A phenylalanine sits in a loop of our target, just where a helix ends and a strand is about to begin. The target is a bacterial Roadblock/LC7 domain-containing protein, and its partner is a 78-residue minibinder.

Here is the target: MDTRKASASERFARRISQIDGVASFVLVRRDGRVITHNLDDPDDLAALTTLCGLQADSIARALGFSQIDTLMLRRKEKEHLALFKLDRYFLGIIQRPDSDSEKLAQDVRSFLATLKPRTPRN

And here is the starting binder: MKKLNIKLDIDDPKEALEKLAKNKKVSKEIKEIIKEILEEVPDDDEDKLMTGLVKIFYLIAKSGKLNKEIVPDLDISQ

Backbone model:
Amino acid sequence: MDTRKASASERFARRISQIDGVASFVLVRRDGRVITHNLDDPDDLAALTTLCGLQADSIARALGFSQIDTLMLRRKEKEHLALFKLDRYFLGIIQRPDSDSEKLAQDVRSFLATLKPRTPRN
Amino acid sequence: MKKLNIKLDIDDPKEALEKLAKNKKVSKEIKEIIKEILEEVPDDDEDKLMTGLVKIFYLIAKSGKLNKEIVPDLDISQ
Repeated sequence: MDTRKASASERFARRISQIDGVASFVLVRRDGRVITHNLDDPDDLAALTTLCGLQADSIARALGFSQIDTLMLRRKEKEHLALFKLDRYFLGIIQRPDSDSEKLAQDVRSFLATLKPRTPRN
Repeated sequence: MKKLNIKLDIDDPKEALEKLAKNKKVSKEIKEIIKEILEEVPDDDEDKLMTGLVKIFYLIAKSGKLNKEIVPDLDISQ
């Protein structure tokens, strides 16, 4: 029995994985470093999430916004990519094709909204 | 802060790039970049084609022309 307390990254991964429709996810920094994931090999999804996230932020700024909140890339009869901005990170989610993408986005946004800002170090 | 939500229905990223390369409202400079992506990225590398497509959307947005007339499946909201 594993009685160690879960790290923040482990708790995050558990919560995201419990959202209905999430097949795979990565949480990455803007430089592409993987913070947490539920994959055997996160490298491809991490690269896709980082590159699309940086470009989505650039699109938002070009359109007069401060940053991206969500980028939904829906594909015909294939897994969808849902990308969410979280503070300095990007969350990339591969959605199962038989799931409700609007509900998944609502559930992810609701979870992310429960996360508290990082406490500054003094 | 003003945050942006973007929703794109992309059945096939290669097909989307090809349509943009033929779109009369897309600048010649951007069309050349699309052609370079289509020549260099293998047809079966959907991740790289998707990344390329999102880069093209950024370039169109930078030129002030990203809208539903150019990308009909684009949905933008706060």

That phenylalanine is target F65. The binder's first strand runs past it and pairs, backbone to backbone, with the target from S66 to R74, while the binder's third helix lies against target residues including L48, L51, S58 and I59. Every structure and outcome we discuss comes from computation, and none from measurement. Each mutant is compared with the current lead, the best design so far.

## Mutant 1: L4W

We begin with L4W, and the modelled interface deteriorates sharply. Binder L4, in the first strand, nestles among target A60, F65 and I68 while its backbone hydrogen-bonds to Q67, D69 and T70. With tryptophan, the binder cannot be placed reliably. The large ring system probably cannot fit while the strands stay paired.

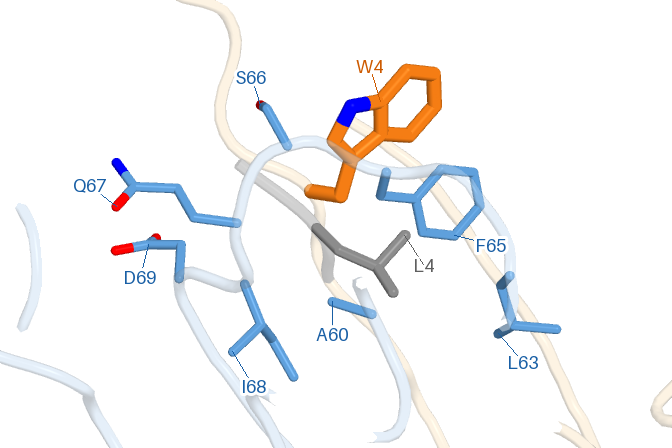
Binder L4W near target A60, F65 and I68, with the old side chain gray, the new one orange and target residues blue. Only one of the repeated predictions is pictured each time, with dashes for its possible hydrogen bonds; the discussion ignores those that don't recur across predictions.

## Mutant 2: K3R and D11N

K3R and D11N together leave the prediction about level. Binder R3 keeps the lysine's contacts with target Q67 and D69 and adds a salt bridge to D69. In the loop after the strand, binder N11 rests on target K76 as the aspartate did. A new charge pair need not bring a net gain.

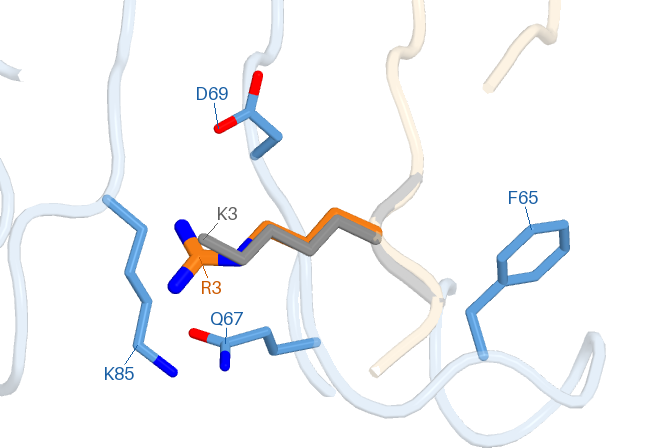
Binder K3R beside target Q67 and D69.

## Mutant 3: E46D

With E46D, predicted binding hardly moves. Binder E46, in the third helix, forms a salt bridge with target K78, and the shorter aspartate pairs with both K78 and R75. Either acid seems to suit this basic patch.

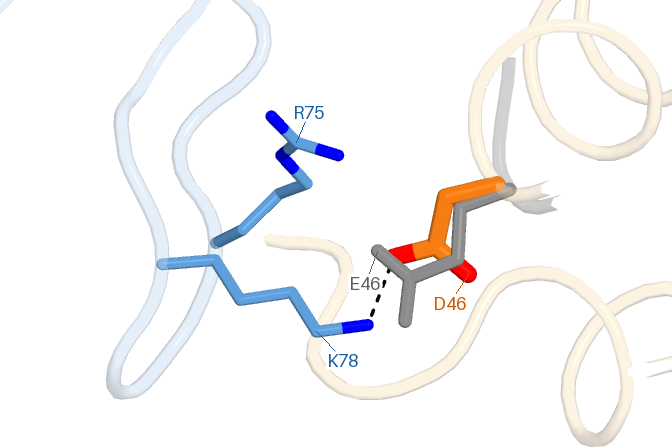
Binder E46D with target R75 and K78.

## Mutant 4: L4Y

L4Y comes out far behind in the prediction. Where binder L4 sat against target A60, F65 and I68, tyrosine yields no dependable model of the complex. As with tryptophan, we can suspect a rigid ring in a confined space, here with a hydroxyl to accommodate too.

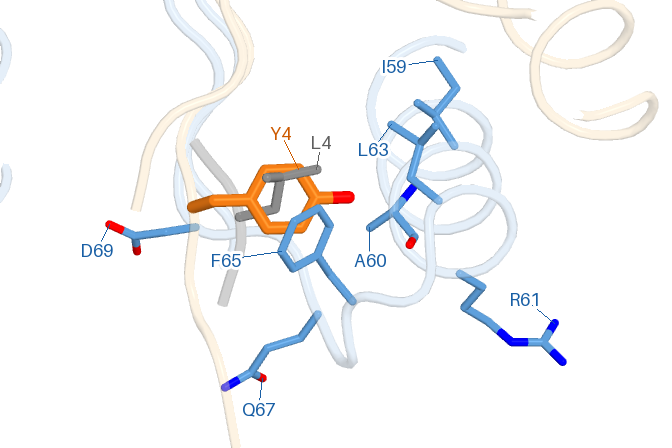
Binder L4Y near target I59, A60, L63 and F65.

## Mutant 5: L8T and Y58I

Combine L8T with Y58I, and the design is predicted to bind much worse. Binder L8 touches target L73 and makes backbone hydrogen bonds with M72 and R74, while binder Y58 lies on target S58 and I59. The mutant's placement is too uncertain to read new contacts. Both the strand and the helix have changed, so this result alone cannot assign the blame.

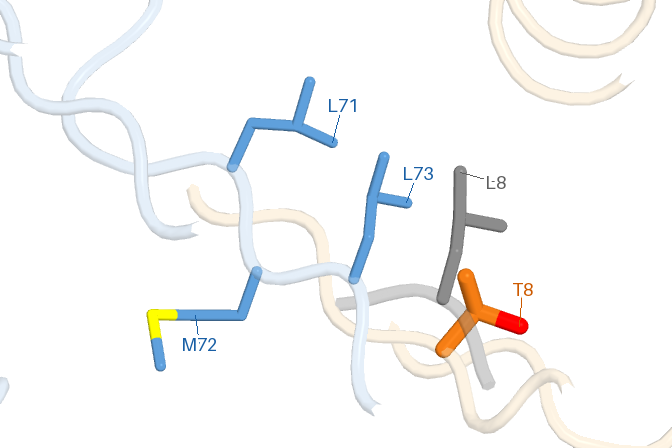
Binder L8T beside target L71, M72 and L73.

## Mutant 6: D9E and F57Y

The pair D9E and F57Y finishes roughly even with the current lead. Binder D9 has a salt bridge to target R74, whereas E9 simply leans against it. Binder position 57 only grazes target I59 with either ring. A backbone bond from binder L4 to target T70 also goes, yet the losses carry no clear predicted cost.

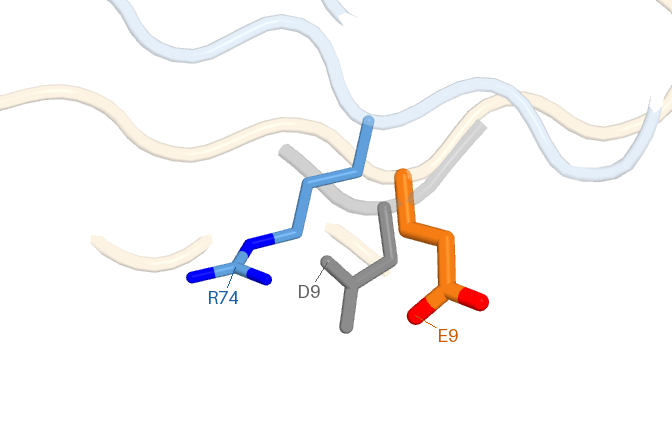
Binder D9E next to target R74.

## Mutant 7: I76N

I76N makes little difference to the prediction. Binder I76, in the second strand, just brushes target L63, and asparagine holds no lasting contact. Elsewhere, binder Q78 leaves target F65, while binder L8, D11 and V54 pick up contacts with target L71, K76 and C52, respectively. Position 76 looks peripheral.

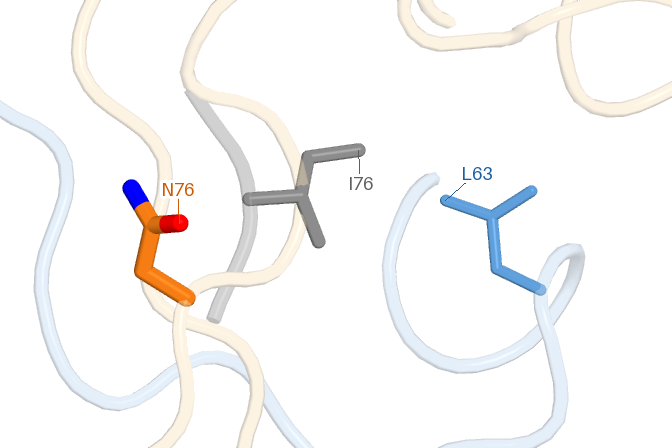
Binder I76N near target L63.

## Mutant 8: E46L and Y58I

When E46L accompanies Y58I, the modelled interface deteriorates. The edits remove the binder acid that pairs with target K78 and the ring that covers target S58 and I59, and no trustworthy arrangement emerges. Y58I has now appeared in two losing mutants, which makes it a suspect, though it has had company each time.

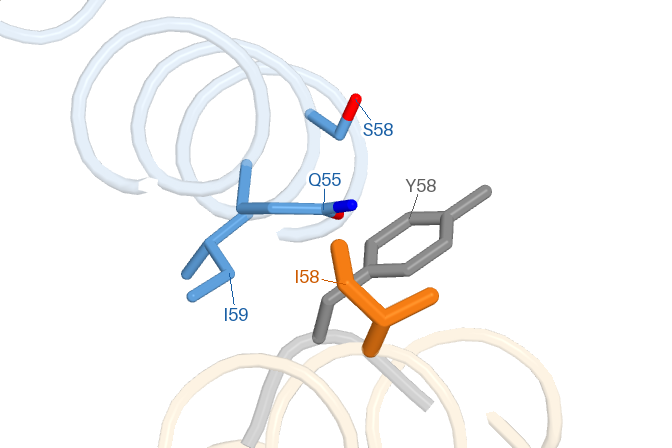
Binder Y58I facing target Q55, S58 and I59.

## Mutant 9: L66K

Next is L66K, which is predicted to bind worse. Binder L66 sits in a loop and only skims target I59 and L63, and lysine makes no consistent contact. Such faint contacts do not explain the loss. Perhaps the leucine supports the binder's own fold.

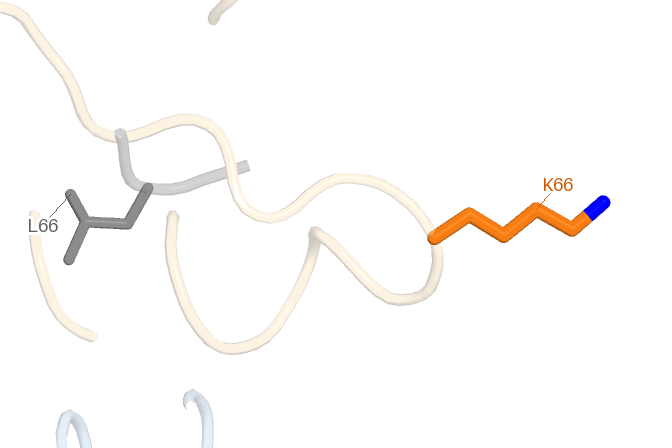
Binder L66K, with the old binder laid onto the new pose and no target residue close enough to draw.

## Mutant 10: K7Y and K55R

K7Y with K55R gives essentially the same predicted binding. Binder K7 lies on target M72 and forms a salt bridge with E102; tyrosine trades that bridge for packing against R74 and E102 while keeping M72. Binder R55 turns a glancing touch on target Q55 into packing and a hydrogen bond. Gains and losses may cancel.

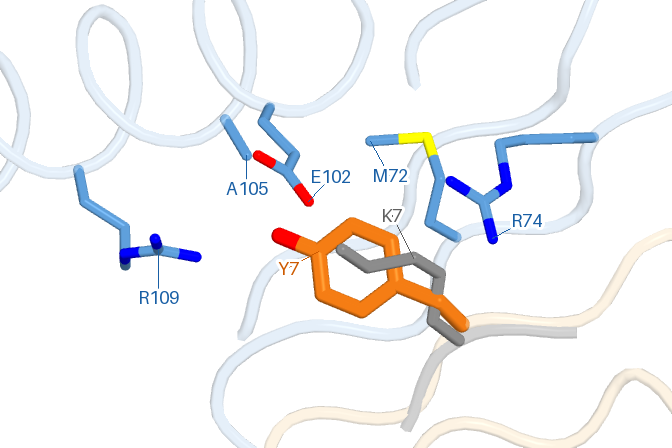
Binder K7Y among target M72, R74 and E102.

## Mutant 11: L4M and E46L

For L4M plus E46L, the prediction holds steady. Binder M4 keeps the leucine's contacts and backbone bonds and also reaches target I59 and L63. A flexible hydrophobic chain can presumably adapt to this pocket. Binder L46 gives up the salt bridge to target K78, so that bridge appears dispensable, and suspicion of Y58I grows.

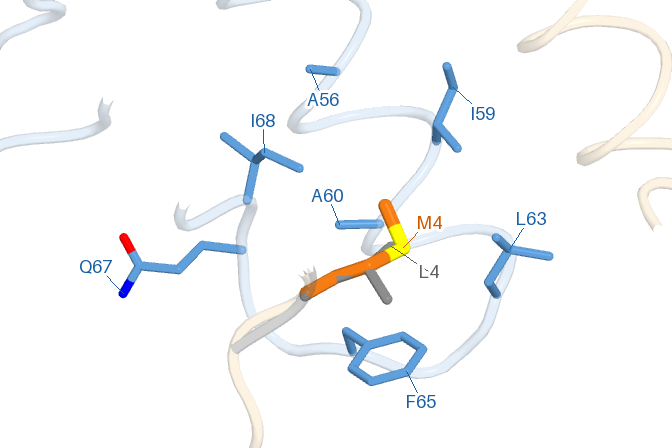
Binder L4M among target I59, A60, L63, F65 and I68.

## Mutant 12: L4F

L4F comes out behind in the prediction. Binder F4 touches the same target side chains as methionine did, but the backbone bonds to target Q67 and T70 are lost, leaving the one to D69. The ring seems to fit only by prying the strands apart, which may also explain tyrosine and tryptophan.

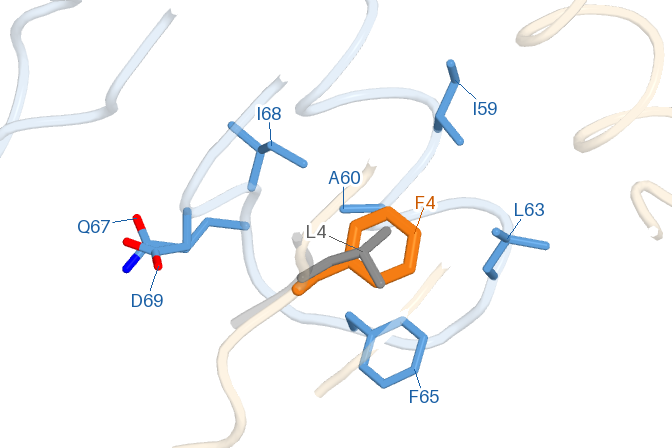
Binder L4F beside target F65, Q67, I68 and D69.

## Mutant 13: L4D and Q78E

Put L4D together with Q78E, and predicted binding falls steeply. Binder L4 and the terminal Q78 both touch target F65 in the current lead, and with acids at both positions the model finds no convincing placement. Burying a charge in the hydrophobic pocket at position 4 is the likelier cause, although we cannot separate the edits.

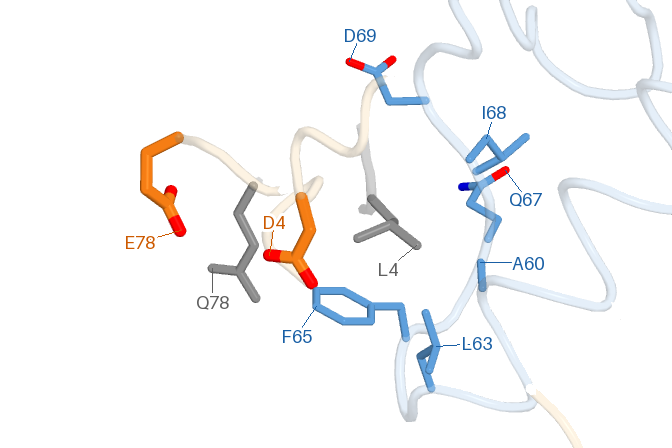
Binder L4D and Q78E, laid onto the earlier design's pose, near target A60, L63, F65 and I68.

## Mutant 14: A61P

With A61P, the modelled interface deteriorates. Binder A61, in the third helix, rests against target L63, and the proline mutant's position is left uncertain. Proline lacks the backbone NH used in helical hydrogen bonds, so it may distort this end of the helix.

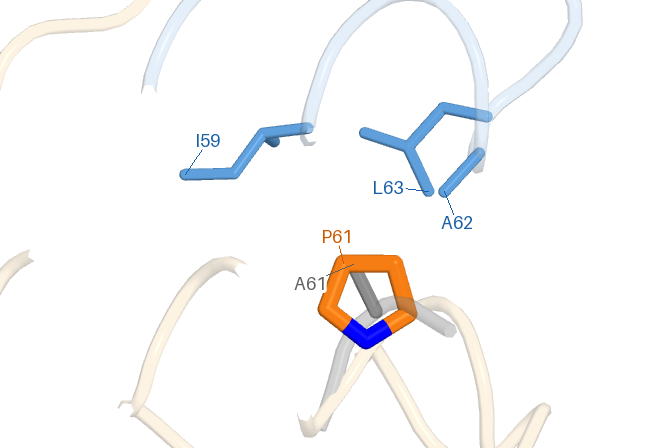
Binder A61P, laid onto the earlier design's pose, near target I59, A62 and L63.

## Mutant 15: L8T

L8T on its own comes out ahead in the prediction and becomes the current lead. Binder T8 keeps the backbone bonds to target M72 and R74 but lets go of L73. Binder I10 now touches that leucine, and binder V54 meets target C52. Threonine favors strand geometry, and its smaller size may let its neighbors settle. The earlier loss with this edit thus points to Y58I, or to the combination.

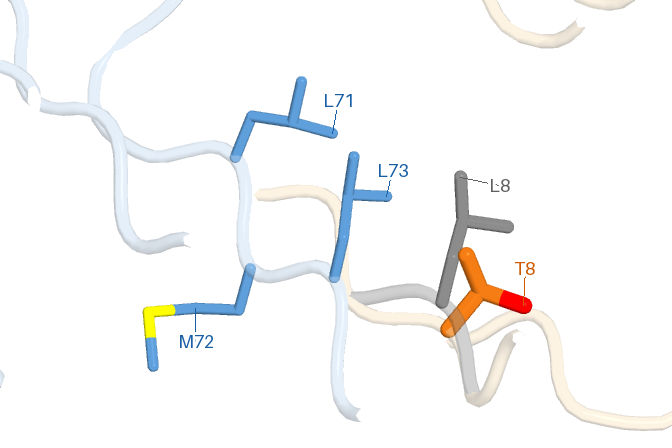
Binder L8T alongside target L71, M72 and L73.

## Mutant 16: K3F and L4F

Adding K3F and L4F gives a design predicted to bind worse. Binder F3 touches target Q67 and D69, as lysine did. Binder F4 gains target L63 but again loses the backbone bond to Q67. That echoes L4F alone, though F3 may contribute.

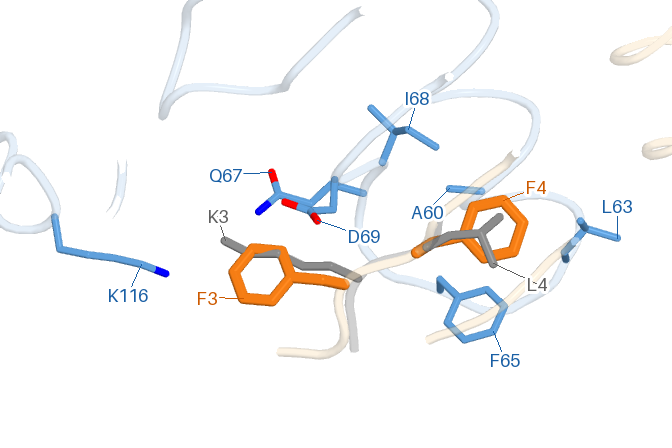
Binder L4F and K3F near target F65, Q67, I68 and D69.

## Mutant 17: I10V and K55R

With I10V and K55R, the modelled interface improves, and both edits join L8T in the current lead. Binder V10 keeps its backbone bond to target R74 but no longer reaches L73. Binder position 55 lies against target Q55 with either side chain. The contacts offer no clear reason for the gain, and neither edit has been tested alone.

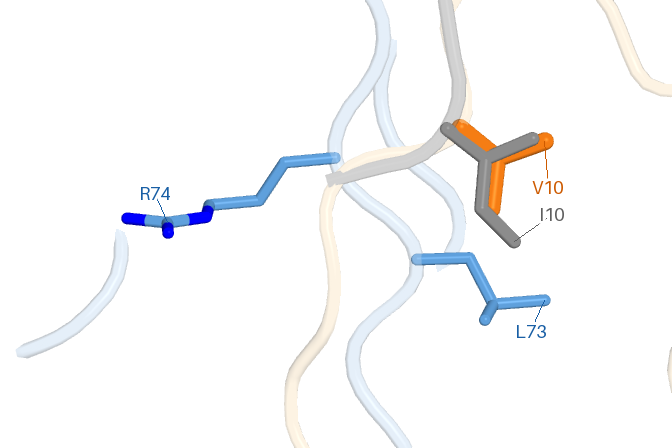
Binder I10V near target L73 and R74.

## Mutant 18: D47E and Y58V

D47E paired with Y58V falls behind in the prediction. Binder D47 sits close to target D44, a like charge; glutamate keeps that likely repulsion and loses contact with target L48. Binder V58 touches target Q55 as well as S58 and I59, but binder M50 and V54 slip off target L48 and C52. Valine, like isoleucine, branches near the backbone and may sit poorly in this helix, though either edit could be responsible.

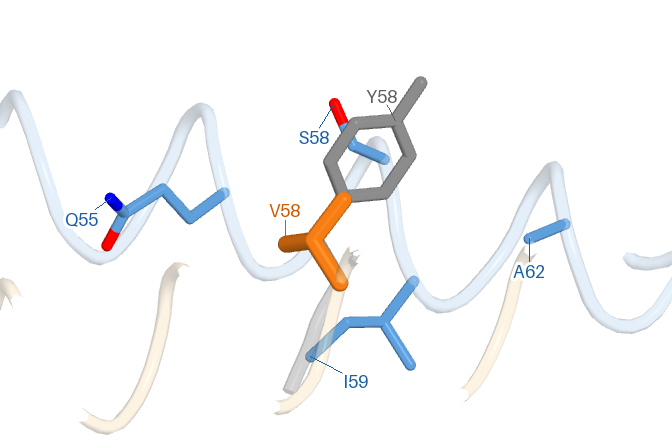
Binder Y58V facing target Q55, S58, I59 and A62.

## Mutant 19: D47N and Y58D

D47N with Y58D is predicted to bind better, and both edits are kept. Neutral binder N47 barely reaches target D44 and L48, and the like-charge pairing is gone. Binder D58 stays against target S58 and I59 and adds a hydrogen bond to the serine, which binder K62 now bonds to as well. The backbones of binder V10 and D11 also gain bonds to target R75. Less repulsion and a polar partner for the serine are both plausible reasons, and we cannot divide the credit.

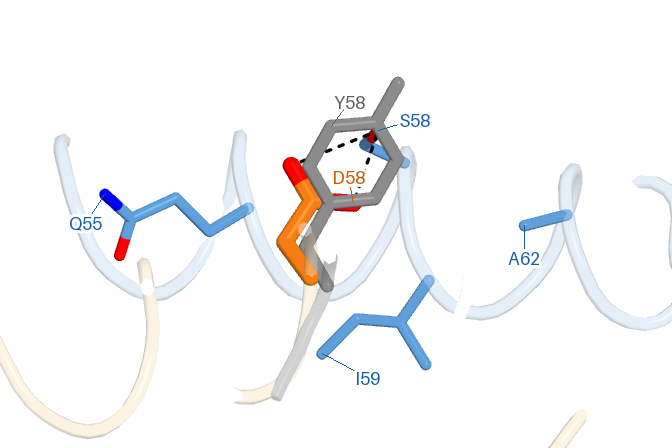
Binder Y58D facing target Q55, S58, I59 and A62.

## What this target wants

The best design overall carries L8T, I10V, K55R, D47N and Y58D. It is predicted to bind far better than the start, and its interface is modelled with confidence.

Its sequence is: MKKLNIKTDVDDPKEALEKLAKNKKVSKEIKEIIKEILEEVPDDDENKLMTGLVRIFDLIAKSGKLNKEIVPDLDISQ

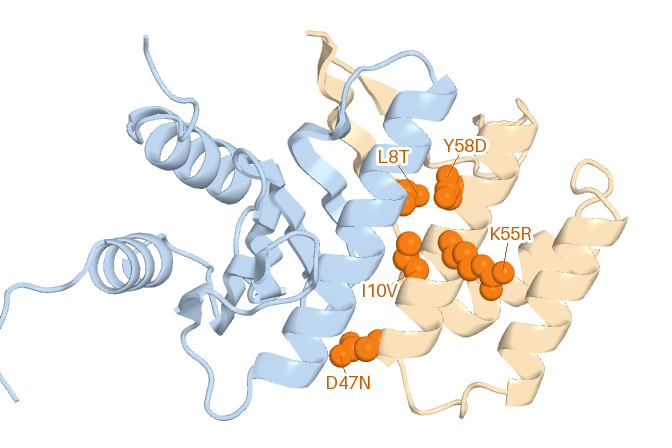
The whole final complex, with the target pale blue, the binder pale orange and side chains that differ from the start as orange spheres.

The predictions favor, above all, intact backbone pairing between binder positions 2 to 10 and the target from S66 to R74. Binder position 4 needs a nonaromatic hydrophobic side chain beside target F65: leucine, or apparently methionine. Next to it, binder I6, never varied, lies against target I59, I68 and L71. Threonine is preferred to leucine at binder position 8, and valine suits position 10, at least alongside R55.

Along the binder's helix, M50, T51 and V54 cover the target surface around L48, L51 and C52. The favored pairing is a neutral amide at binder position 47, near target D44, and an aspartate at 58 that hydrogen-bonds to target S58. Salt bridges from binder positions 3, 7, 9 and 46 seem to matter little.

The predictions argue against aromatic rings at binder position 4, proline at 61 and lysine at 66. Less firmly, since these edits always had partners, they also discourage an acid at 4 and isoleucine or valine at 58.